Designing a minibinder for phosphoribosylanthranilate isomerase

A histidine supplies the only aromatic ring at this site on the target, bacterial N-(5'-phosphoribosyl)anthranilate isomerase, an enzyme of tryptophan biosynthesis. Around it lie helices and loops bearing a mix of nonpolar, polar and charged side chains.

Target sequence: MHVRVKICGITDAAALRAAVEGGADAVGFVFAGSPRAVIPHVAAALADSLPPYVSPVAVFARPTREELSAVLEVFRPDWIQADFEAEGGVPPRYRSRFLPVFRARPGIEEEVERYLGASPPAGGAFVLDGPVSGSGEPVDWETASRLARRAPLVLAGGLTPENVGEAIRTVRPYAVDVSSGVESEPGRKDPAKIAAFLEAVREAERELRGEQA

Starting binder, 66 residues: MSREDLMLPDEEAEELFRHLVEWARENGITDPEDLEKVIEQMRSFVPPDKLERYRRRFFREMRRAR

Modelled complex:
């Protein structure tokens, strides 16, 4: 089993370097009001240093069409990640490169199932996150496990180096996405926690491969 | 990649600084702690002594009338 990793909320070179050197598949730059927000020019400058096969992701909550346009004039991400409710504002060139976020709440499983029933792009890939953007609140892993069998689920919300192994064993997600769980304080990434998170993911992968032998 | 790989020449650092000022003004950012979060975004692109000079300039610029 292989689990992709995104390190979200990158604001400086040390965090970016730790993510890249630790083997992250993607890095996120946040453009919503949060301790992790950056201006588009900083995101672009940091992303220019990325090696091949590490994907820059533009992360929003519920951006207006104007906010999306302003960021995209300067920063050219591989993917846009935002609340599903913002899908209608996504420019045509990103329609197949949009990762909808579904926030944990009563009825979310039915909402995701309706989305998947419409045969969405990217194999139906989506992010399942906690109820409040950027809060770090966890999602129900039993619900996540059921949804992960339906489509490529990116598991977010409350992940840490200490719990991501169990999250992977329980949920079997396509990817894991971490922000506050690898910070020393809100908005400040801790390179050692980033490295520990990535190692914990790799350890869980090795354990699951041994079980399938 | 190293810290030196991201250092900007003076002209490009100045351009980034102006983008930070414009962004803070356009978004109505006035709280000193939030303004500090804006200027701190330069920390990966200039040496610490230049960052301190840009910080002082930034707060002077943001105190001026809009």
């Amino acid at each position: 089993m292989h689990v992709r990793v995104k390190i979200c909320g990158i604001t400086d070179a040390a965090a970016l370097r730790a993510a890249v050197e630790g083997g992250a598949d993607a890095v996120g730059f946040v453009f919503a009001g949060s301790p992790r927000a950056v201006i588009p020019h900083v995101a672009a400058a940091l992303a220019d240093s990325l090696p091949p096969y590490v994907s820059p992701v533009a992360v929003f909550a519920r951006p207006t069409r104007e906010e999306l346009s302003a960021v995209l004039e300067v920063f050219r991400p591989d993917w846009i990640q935002a609340d599903f409710e913002a899908e209608g504002g996504v420019p045509p060139r990103y329609r197949s490169r949009f990762l909808p976020v579904f926030r944990a709440r009563p009825g979310i499983e039915e909402e995701v199932e309706r989305y998947l029933g419409a045969s969405p792009p990217a194999g139906g890939a989506f992010v399942l996150d906690g109820p409040v953007s950027g809060s770090g609140e966890p999602v129900d892993w039993e619900t996540a496990s059921r949804l992960a069998r339906r489509a490529p689920l990116v598991l977010a919300g409350g992940l840490t180096p200490e719990n991501v192994g169990e999250a992977i064993r329980t949920v079997r997600p396509y990817a894991v996405d971490v922000s506050s769980g690898v910070e020393s304080e809100p908005g400040r990434k801790d390179p050692a926690k980033i490295a520990a998170f990535l190692e914990a993911v790799r350890e869980a992968e090795r354990e699951l491969r041994g079980e399938q032998a | 990649m190293s810290r030196e790989d991201l250092m900007l020449p003076d002209e490009e650092a100045e351009e980034l600084f102006r983008h930070l000022v414009e962004w803070a003004r356009e978004n109505g950012i006035t709280d000193p702690e939030d303004l500090e979060k804006v200027i701190e975004q330069m920390r990966s692109f200039v040496p610490p002594d230049k960052l301190e000079r840009y910080r002082r300039r930034f707060f002077r610029e943001m105190r001026r009338a809009r």

All structures and binding outcomes here are computer predictions, not measurements. Each mutant is made from the best design so far, called the parent, and is compared with it. Mutations are always in the binder.

1. Q: What does M1G+L6Y do in the binder's opening loop? A: It is predicted to be deleterious. Met1 rests against the target's Leu16, Arg17 and Ser49, whereas Gly1 offers only a backbone hydrogen bond to Arg17. Tyr6 keeps Leu6's contact with target Ala13 and also reaches Leu16, Leu46 and Ser49. That wider reach apparently fails to replace the methionine, although neither mutation is tested alone.

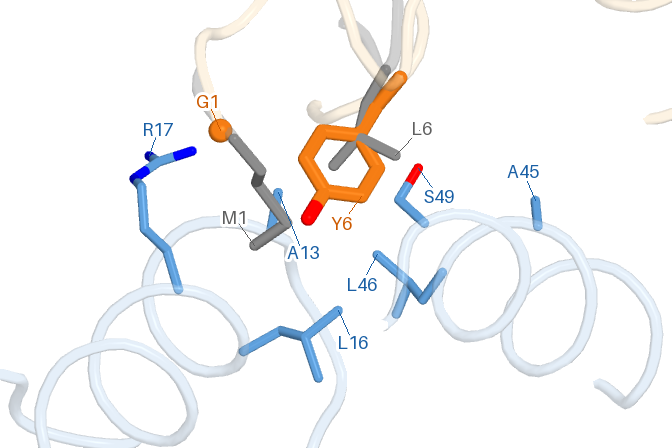
M1G+L6Y, with old side chains in gray, new ones in orange, and target residues including Ala13, Leu16, Arg17 and Ser49 in blue. The close-ups each come from a single predicted structure, whose polar contacts are dashed; only those that persist from model to model count as bonds in the text.

2. Q: How does M1D+F45V fare? A: It comes out far behind in the prediction, with no reliable placement on the target. In the parent, Phe45 lies on a nonpolar helical patch formed by the target's Val42, Ala45 and Leu46. Valine may be too short to cover it, while Asp1 puts a charge where methionine provided packing.

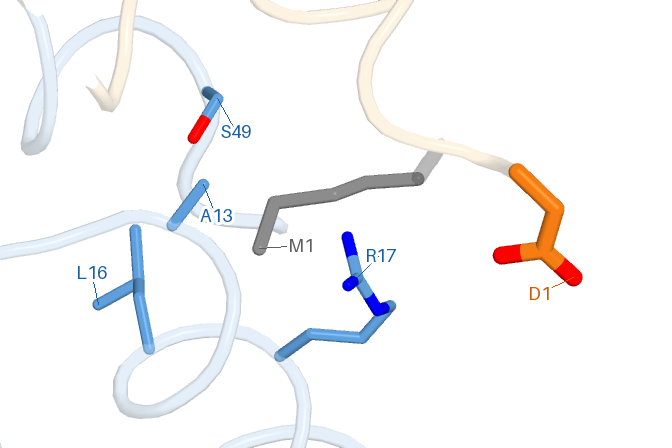
M1D, overlaid on the parent's pose, beside target Ala13, Leu16, Arg17 and Ser49.

3. Q: What happens with R43M+F45V? A: The pair is predicted to be strongly deleterious, and the bound arrangement is uncertain. The parent's Arg43, in helix 2, forms a salt bridge with target Asp12 and a hydrogen bond to Thr11. Methionine cannot reproduce these polar links, and their loss probably compounds the removal of the Phe45 ring.

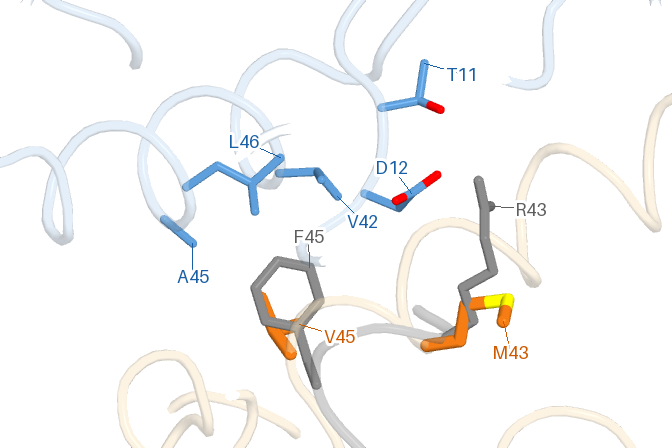
R43M+F45V with target Thr11, Asp12, Val42, Ala45 and Leu46.

4. Q: What is the effect of K37R+E40D in helix 2? A: This mutant comes out ahead in the prediction and becomes the parent. Neither Lys37 nor Glu40 engages the target steadily. Now Arg37 leans on target Pro35, Asp40 forms a salt bridge with target Arg188, and the binder's Arg43 also meets Arg188. Both charges are conserved, so the gain likely reflects side-chain length and shape.

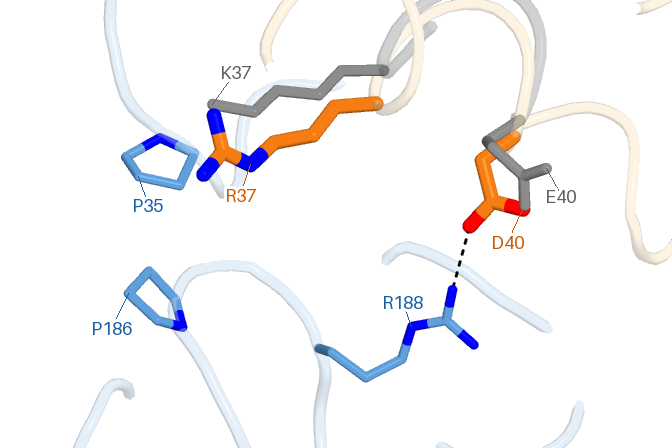
K37R+E40D near target Pro35, Pro186 and Arg188.

5. Q: How does M7I+L51Y compare with the new parent? A: It falls behind in the prediction. Position 7, in the opening loop, and position 51, in helix 3, have no lasting target contact before or after. Yet the binder's Arg43 loses its hold on target Thr11 and Asp12. The effect seems indirect, and the contacts do not reveal how it arises.

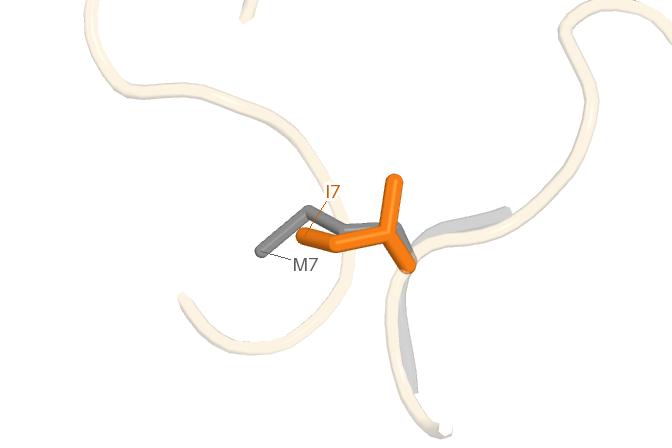
M7I, with no target residue near enough to draw.

6. Q: What follows from D40E+S44W? A: The prediction is strongly deleterious, and no dependable complex emerges. The parent's Ser44 nestles against target Ala13 and hydrogen bonds to its backbone, a close fit unlikely to admit tryptophan. D40E may also cost the salt bridge to target Arg188, but the starting design docks with Glu40, so suspicion falls mainly on Trp44.

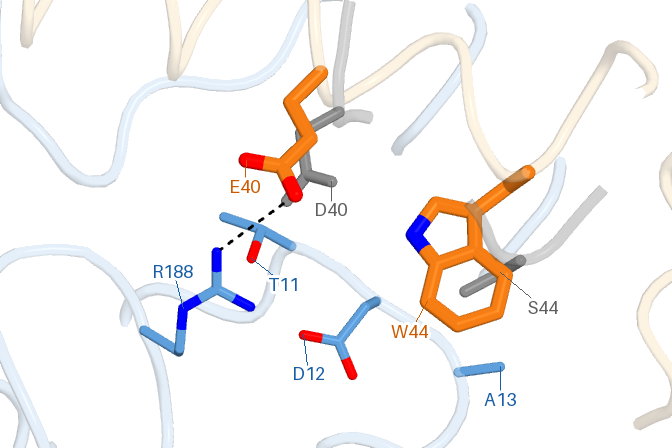
D40E+S44W with target Thr11, Asp12, Ala13 and Arg188.

7. Q: Where does R3H+S44L land? A: Far behind in the prediction, with its position on the target unresolved. Arg3, in the opening loop, only grazes target Arg17, so it seems to have little to lose. Leu44 is the likelier cause, since it adds bulk beside target Ala13 and has no hydroxyl to offer the backbone there.

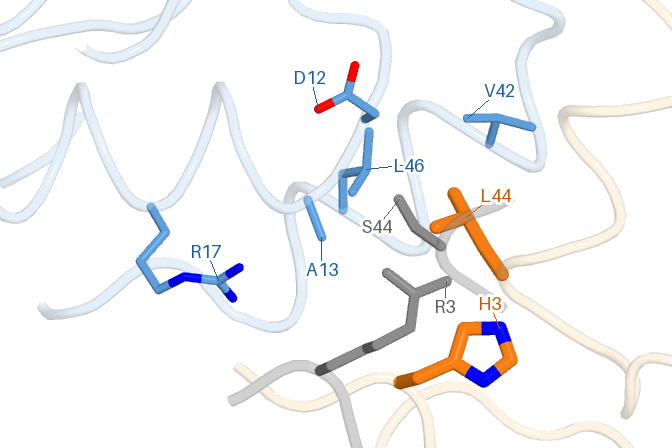
R3H+S44L among target Asp12, Ala13, Arg17, Val42 and Leu46.

8. Q: What does L20V+Q41M do? A: It is predicted to be deleterious. Val20, in helix 1, touches target Ile39 as leucine does. Met41, in helix 2, lies against target Val38, Ile39 and Val42 but lacks glutamine's hydrogen bond to the Ile39 backbone. Binder Trp23 gains contact with target Pro40, while binder Arg43 parts from Thr11 and Arg188. The lost polar links plausibly outweigh the added packing.

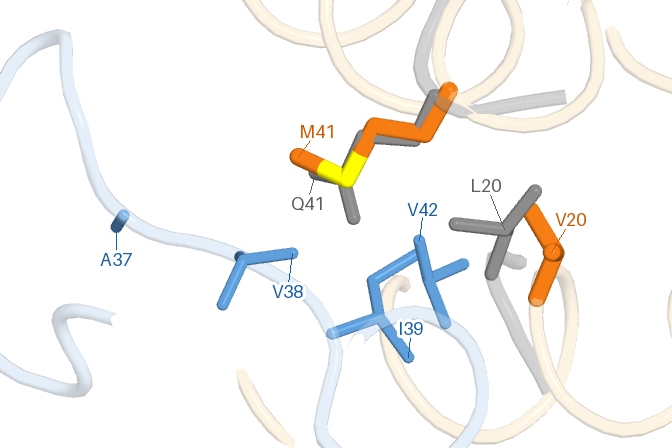
L20V+Q41M beside target Ala37, Val38, Ile39 and Val42.

9. Q: How does the design respond to R37F+Q41W? A: It drops far behind in the prediction and yields no trustworthy docking. Tryptophan probably crowds the place where Gln41 meets the backbone of target Ile39. Phe37 also replaces the arginine resting on target Pro35, so either mutation may contribute.

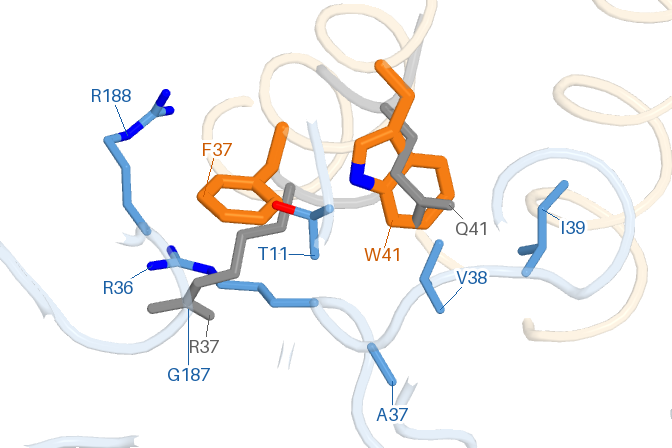
R37F+Q41W with target residues including Arg36, Ala37, Val38, Ile39 and Arg188.

10. Q: What comes of L20S+W23Y in helix 1? A: The pair is predicted to be beneficial and is carried forward. Ser20 gives up most of leucine's contact with target Ile39, but Tyr23 covers Pro40 as well as the Ile39 that tryptophan touched. The binder's Val38 and Gln41 also settle against Ile39, while its Arg43 loses packing with target Arg188. Smaller side chains may let the helices fit more closely around Ile39, though the credit cannot be divided.

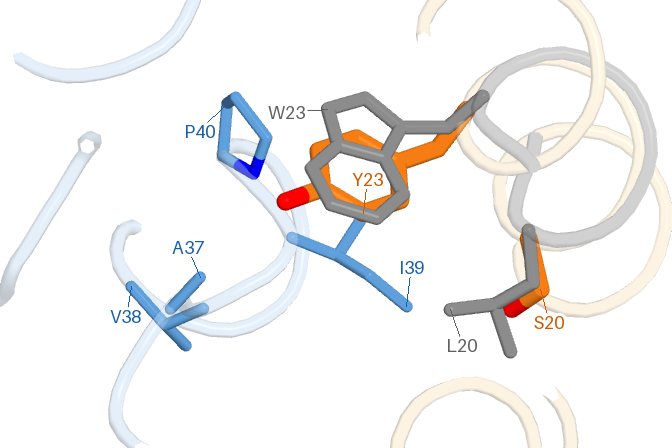
L20S+W23Y beside target Ala37, Val38, Ile39 and Pro40.

11. Q: What is the result of L6Y+F45L? A: It is predicted to be strongly deleterious. Leu45 retains target Val42 and Ala45 but misses Leu46, while Tyr6 extends from Ala13 to Leu16, Leu46 and Ser49. Binder Met1 slips off target Leu16, and binder Arg37 off Pro35. Tyrosine may compete with Met1 for space, and it appears not to compensate for the missing Phe45 ring.

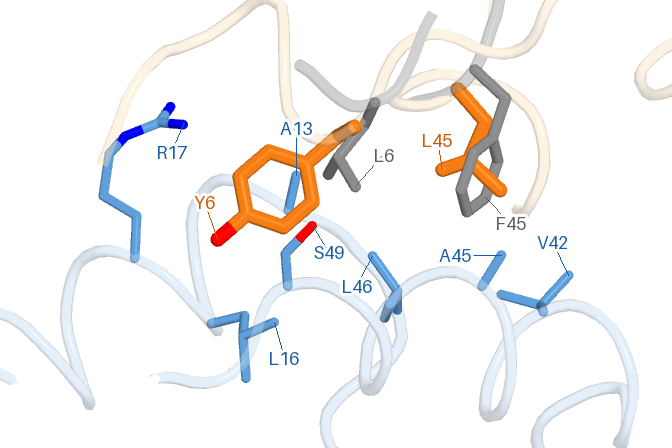
L6Y+F45L with target residues including Ala13, Leu16, Val42, Ala45 and Leu46.

12. Q: How does E26S+N27H fare? A: It is predicted to be neutral, and the parent stays. These helix 1 positions make no sustained contact with the target in either version, which probably explains why they tolerate changes in charge and shape.

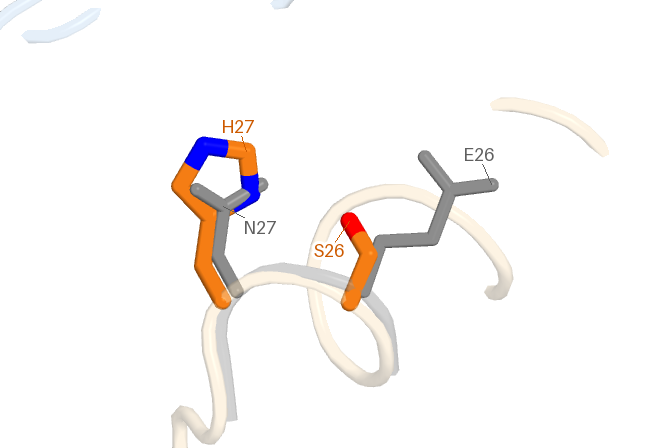
E26S+N27H, with no target residue within drawing distance.

13. Q: What about H19N+Y23M, in the same helix? A: This mutant comes out far behind in the prediction, without a credible binding geometry. In the parent, His19 both touches and hydrogen bonds to the target's histidine, His41, and Tyr23 covers neighboring Ile39 and Pro40. Shorter asparagine may not reach its partner, and flexible methionine lacks tyrosine's flat face. Either loss could be responsible.

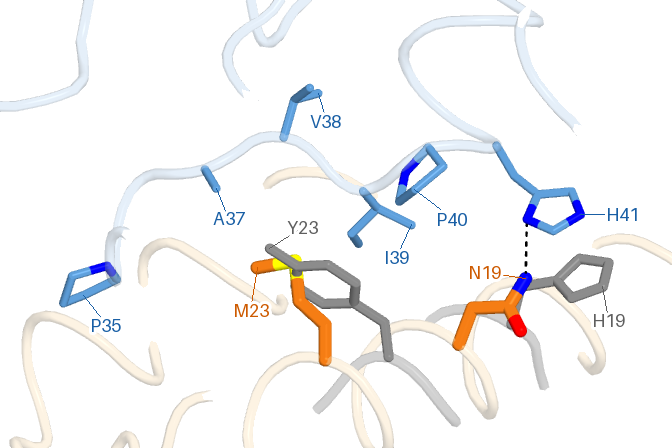
H19N+Y23M near target residues including Ile39, Pro40 and His41.

14. Q: What does M1D+F45M bring? A: The prediction is deleterious. Asp1 abandons methionine's contacts with target Leu16, Arg17 and Ser49, and Met45 keeps Val42 and Leu46 but loses Ala45. New hydrogen bonds, from binder Ser2 to target Arg17 and from binder Arg37 to the target's Pro186 backbone, seem insufficient. The setback is milder than for M1D+F45V, hinting that methionine substitutes better than valine, though the parents differ.

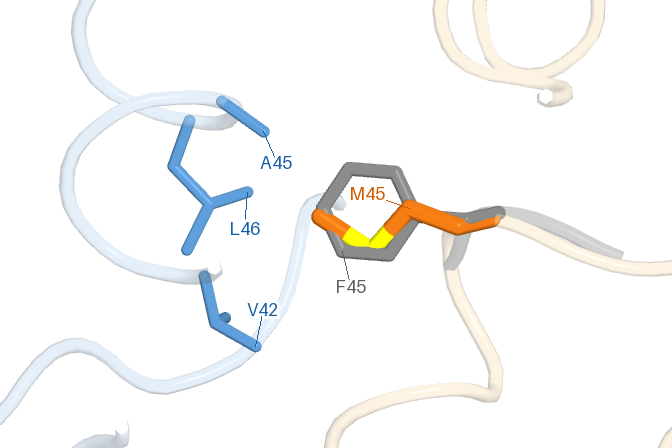
F45M against target Val42, Ala45 and Leu46.

15. Q: How does S44T+F45V turn out? A: It is predicted to be strongly deleterious, leaving the binder's placement in doubt. Threonine keeps a hydroxyl but adds a methyl group where Ser44 meets target Ala13. Every mutant containing F45V fares this poorly, so reduced coverage of target Val42, Ala45 and Leu46 may be explanation enough. Threonine's own effect remains unknown.

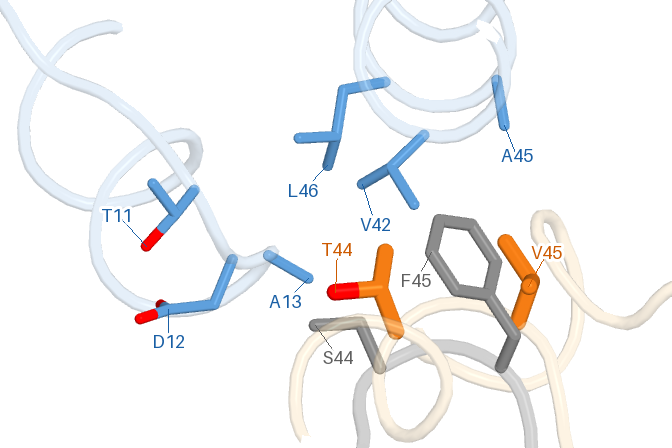
S44T+F45V with target residues including Ala13, Val42, Ala45 and Leu46.

16. Q: Where does M1E+R37L stand against the parent? A: It comes out behind in the prediction. Glu1, like aspartate before it, keeps none of methionine's packing around target Leu16. Leu37 only brushes target Pro35, although binder Asp34 now meets that proline. Weaker packing at either mutated position could account for the result.

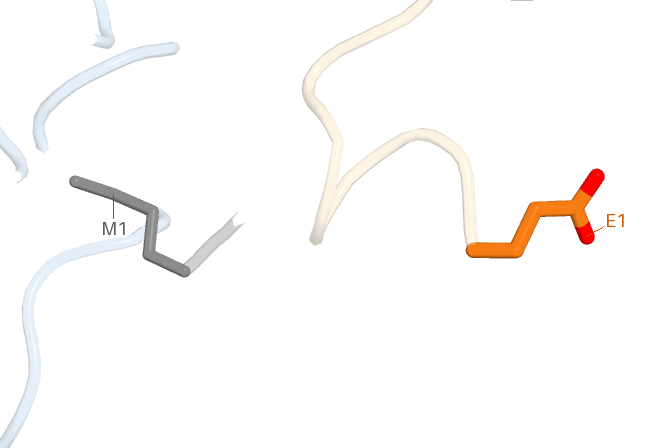
M1E, with the parent overlaid on the mutant's pose and no target residue close enough to show.

17. Q: What happens with L6V+F45I? A: The mutations are predicted to be strongly deleterious. Val6 trades leucine's packing on target Ala13 for glancing contacts with Ala13, Ala45, Leu46 and Ser49. Ile45 merely skims Val42, at the patch that phenylalanine covers. Both new side chains branch next to the backbone and seem to lack the reach to sit firmly.

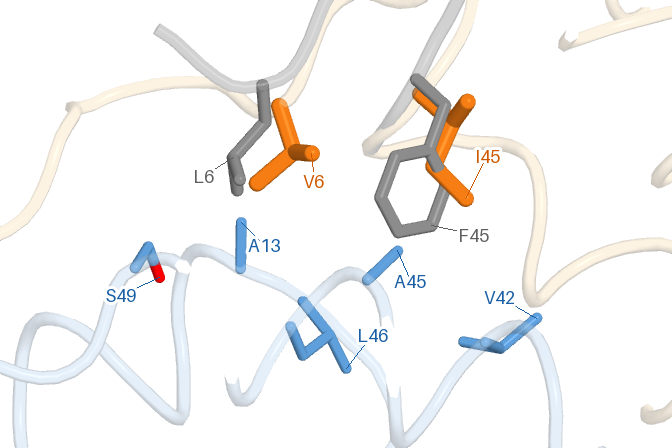
L6V+F45I beside target Ala13, Val42, Ala45, Leu46 and Ser49.

18. Q: What is the effect of R3E+K50Q? A: It comes out about level in the prediction, so the parent is retained. Glu3 has only the faint contact with target Arg17 that Arg3 has, and position 50, in helix 3, stays off the interface. Opposite charges might be expected to help, but this pairing is probably too loose to matter.

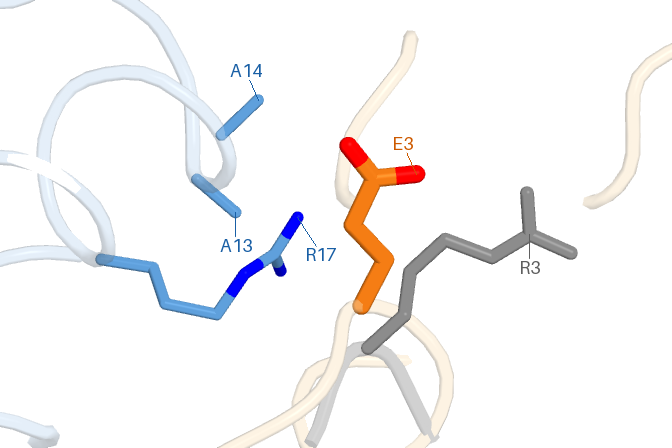
R3E near target Ala13, Ala14 and Arg17.

The best design overall is mutant 10, which carries L20S+W23Y+K37R+E40D. It comes out far ahead of the starting binder in the prediction, and its interface is modelled with confidence.

Final binder: MSREDLMLPDEEAEELFRHSVEYARENGITDPEDLERVIDQMRSFVPPDKLERYRRRFFREMRRAR

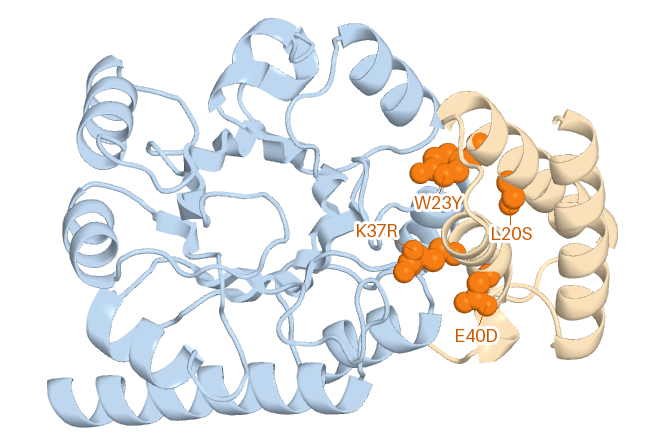
The whole final complex, with the target in pale blue, the binder in pale orange and the side chains of L20S+W23Y+K37R+E40D as orange spheres.

What does this target want from a binder? On its helices, the predictions favor nonpolar side chains with enough reach: Phe45 across the target's Val42, Ala45 and Leu46, Met1 along Leu16, Arg17 and Ser49, and Leu6 on Ala13. Around target Ile39 and Pro40, they favor the Tyr23 ring together with a small Ser20, supported by the binder's Val38.

The predictions also favor well-fitted polar groups. Binder Gln41 hydrogen bonds to the backbone of target Ala37 and Ile39, compact Ser44 to the backbone of Ala13, and His19 to His41. Binder Asp40 and Arg43 supply opposite charges for target Arg188 and Asp12, respectively, although Arg43 also sits near the like charge of Arg188. Binder Arg37 lays its long side chain on target Pro35.

Because mutations come in pairs, advice on any single position is an inference. With that limit, the predictions favor avoiding aliphatic replacements for Phe45, bulk at position 44, glycine or acidic residues at position 1, nonpolar replacements for Gln41 or Arg43, and the joint loss of the His19 and Tyr23 rings.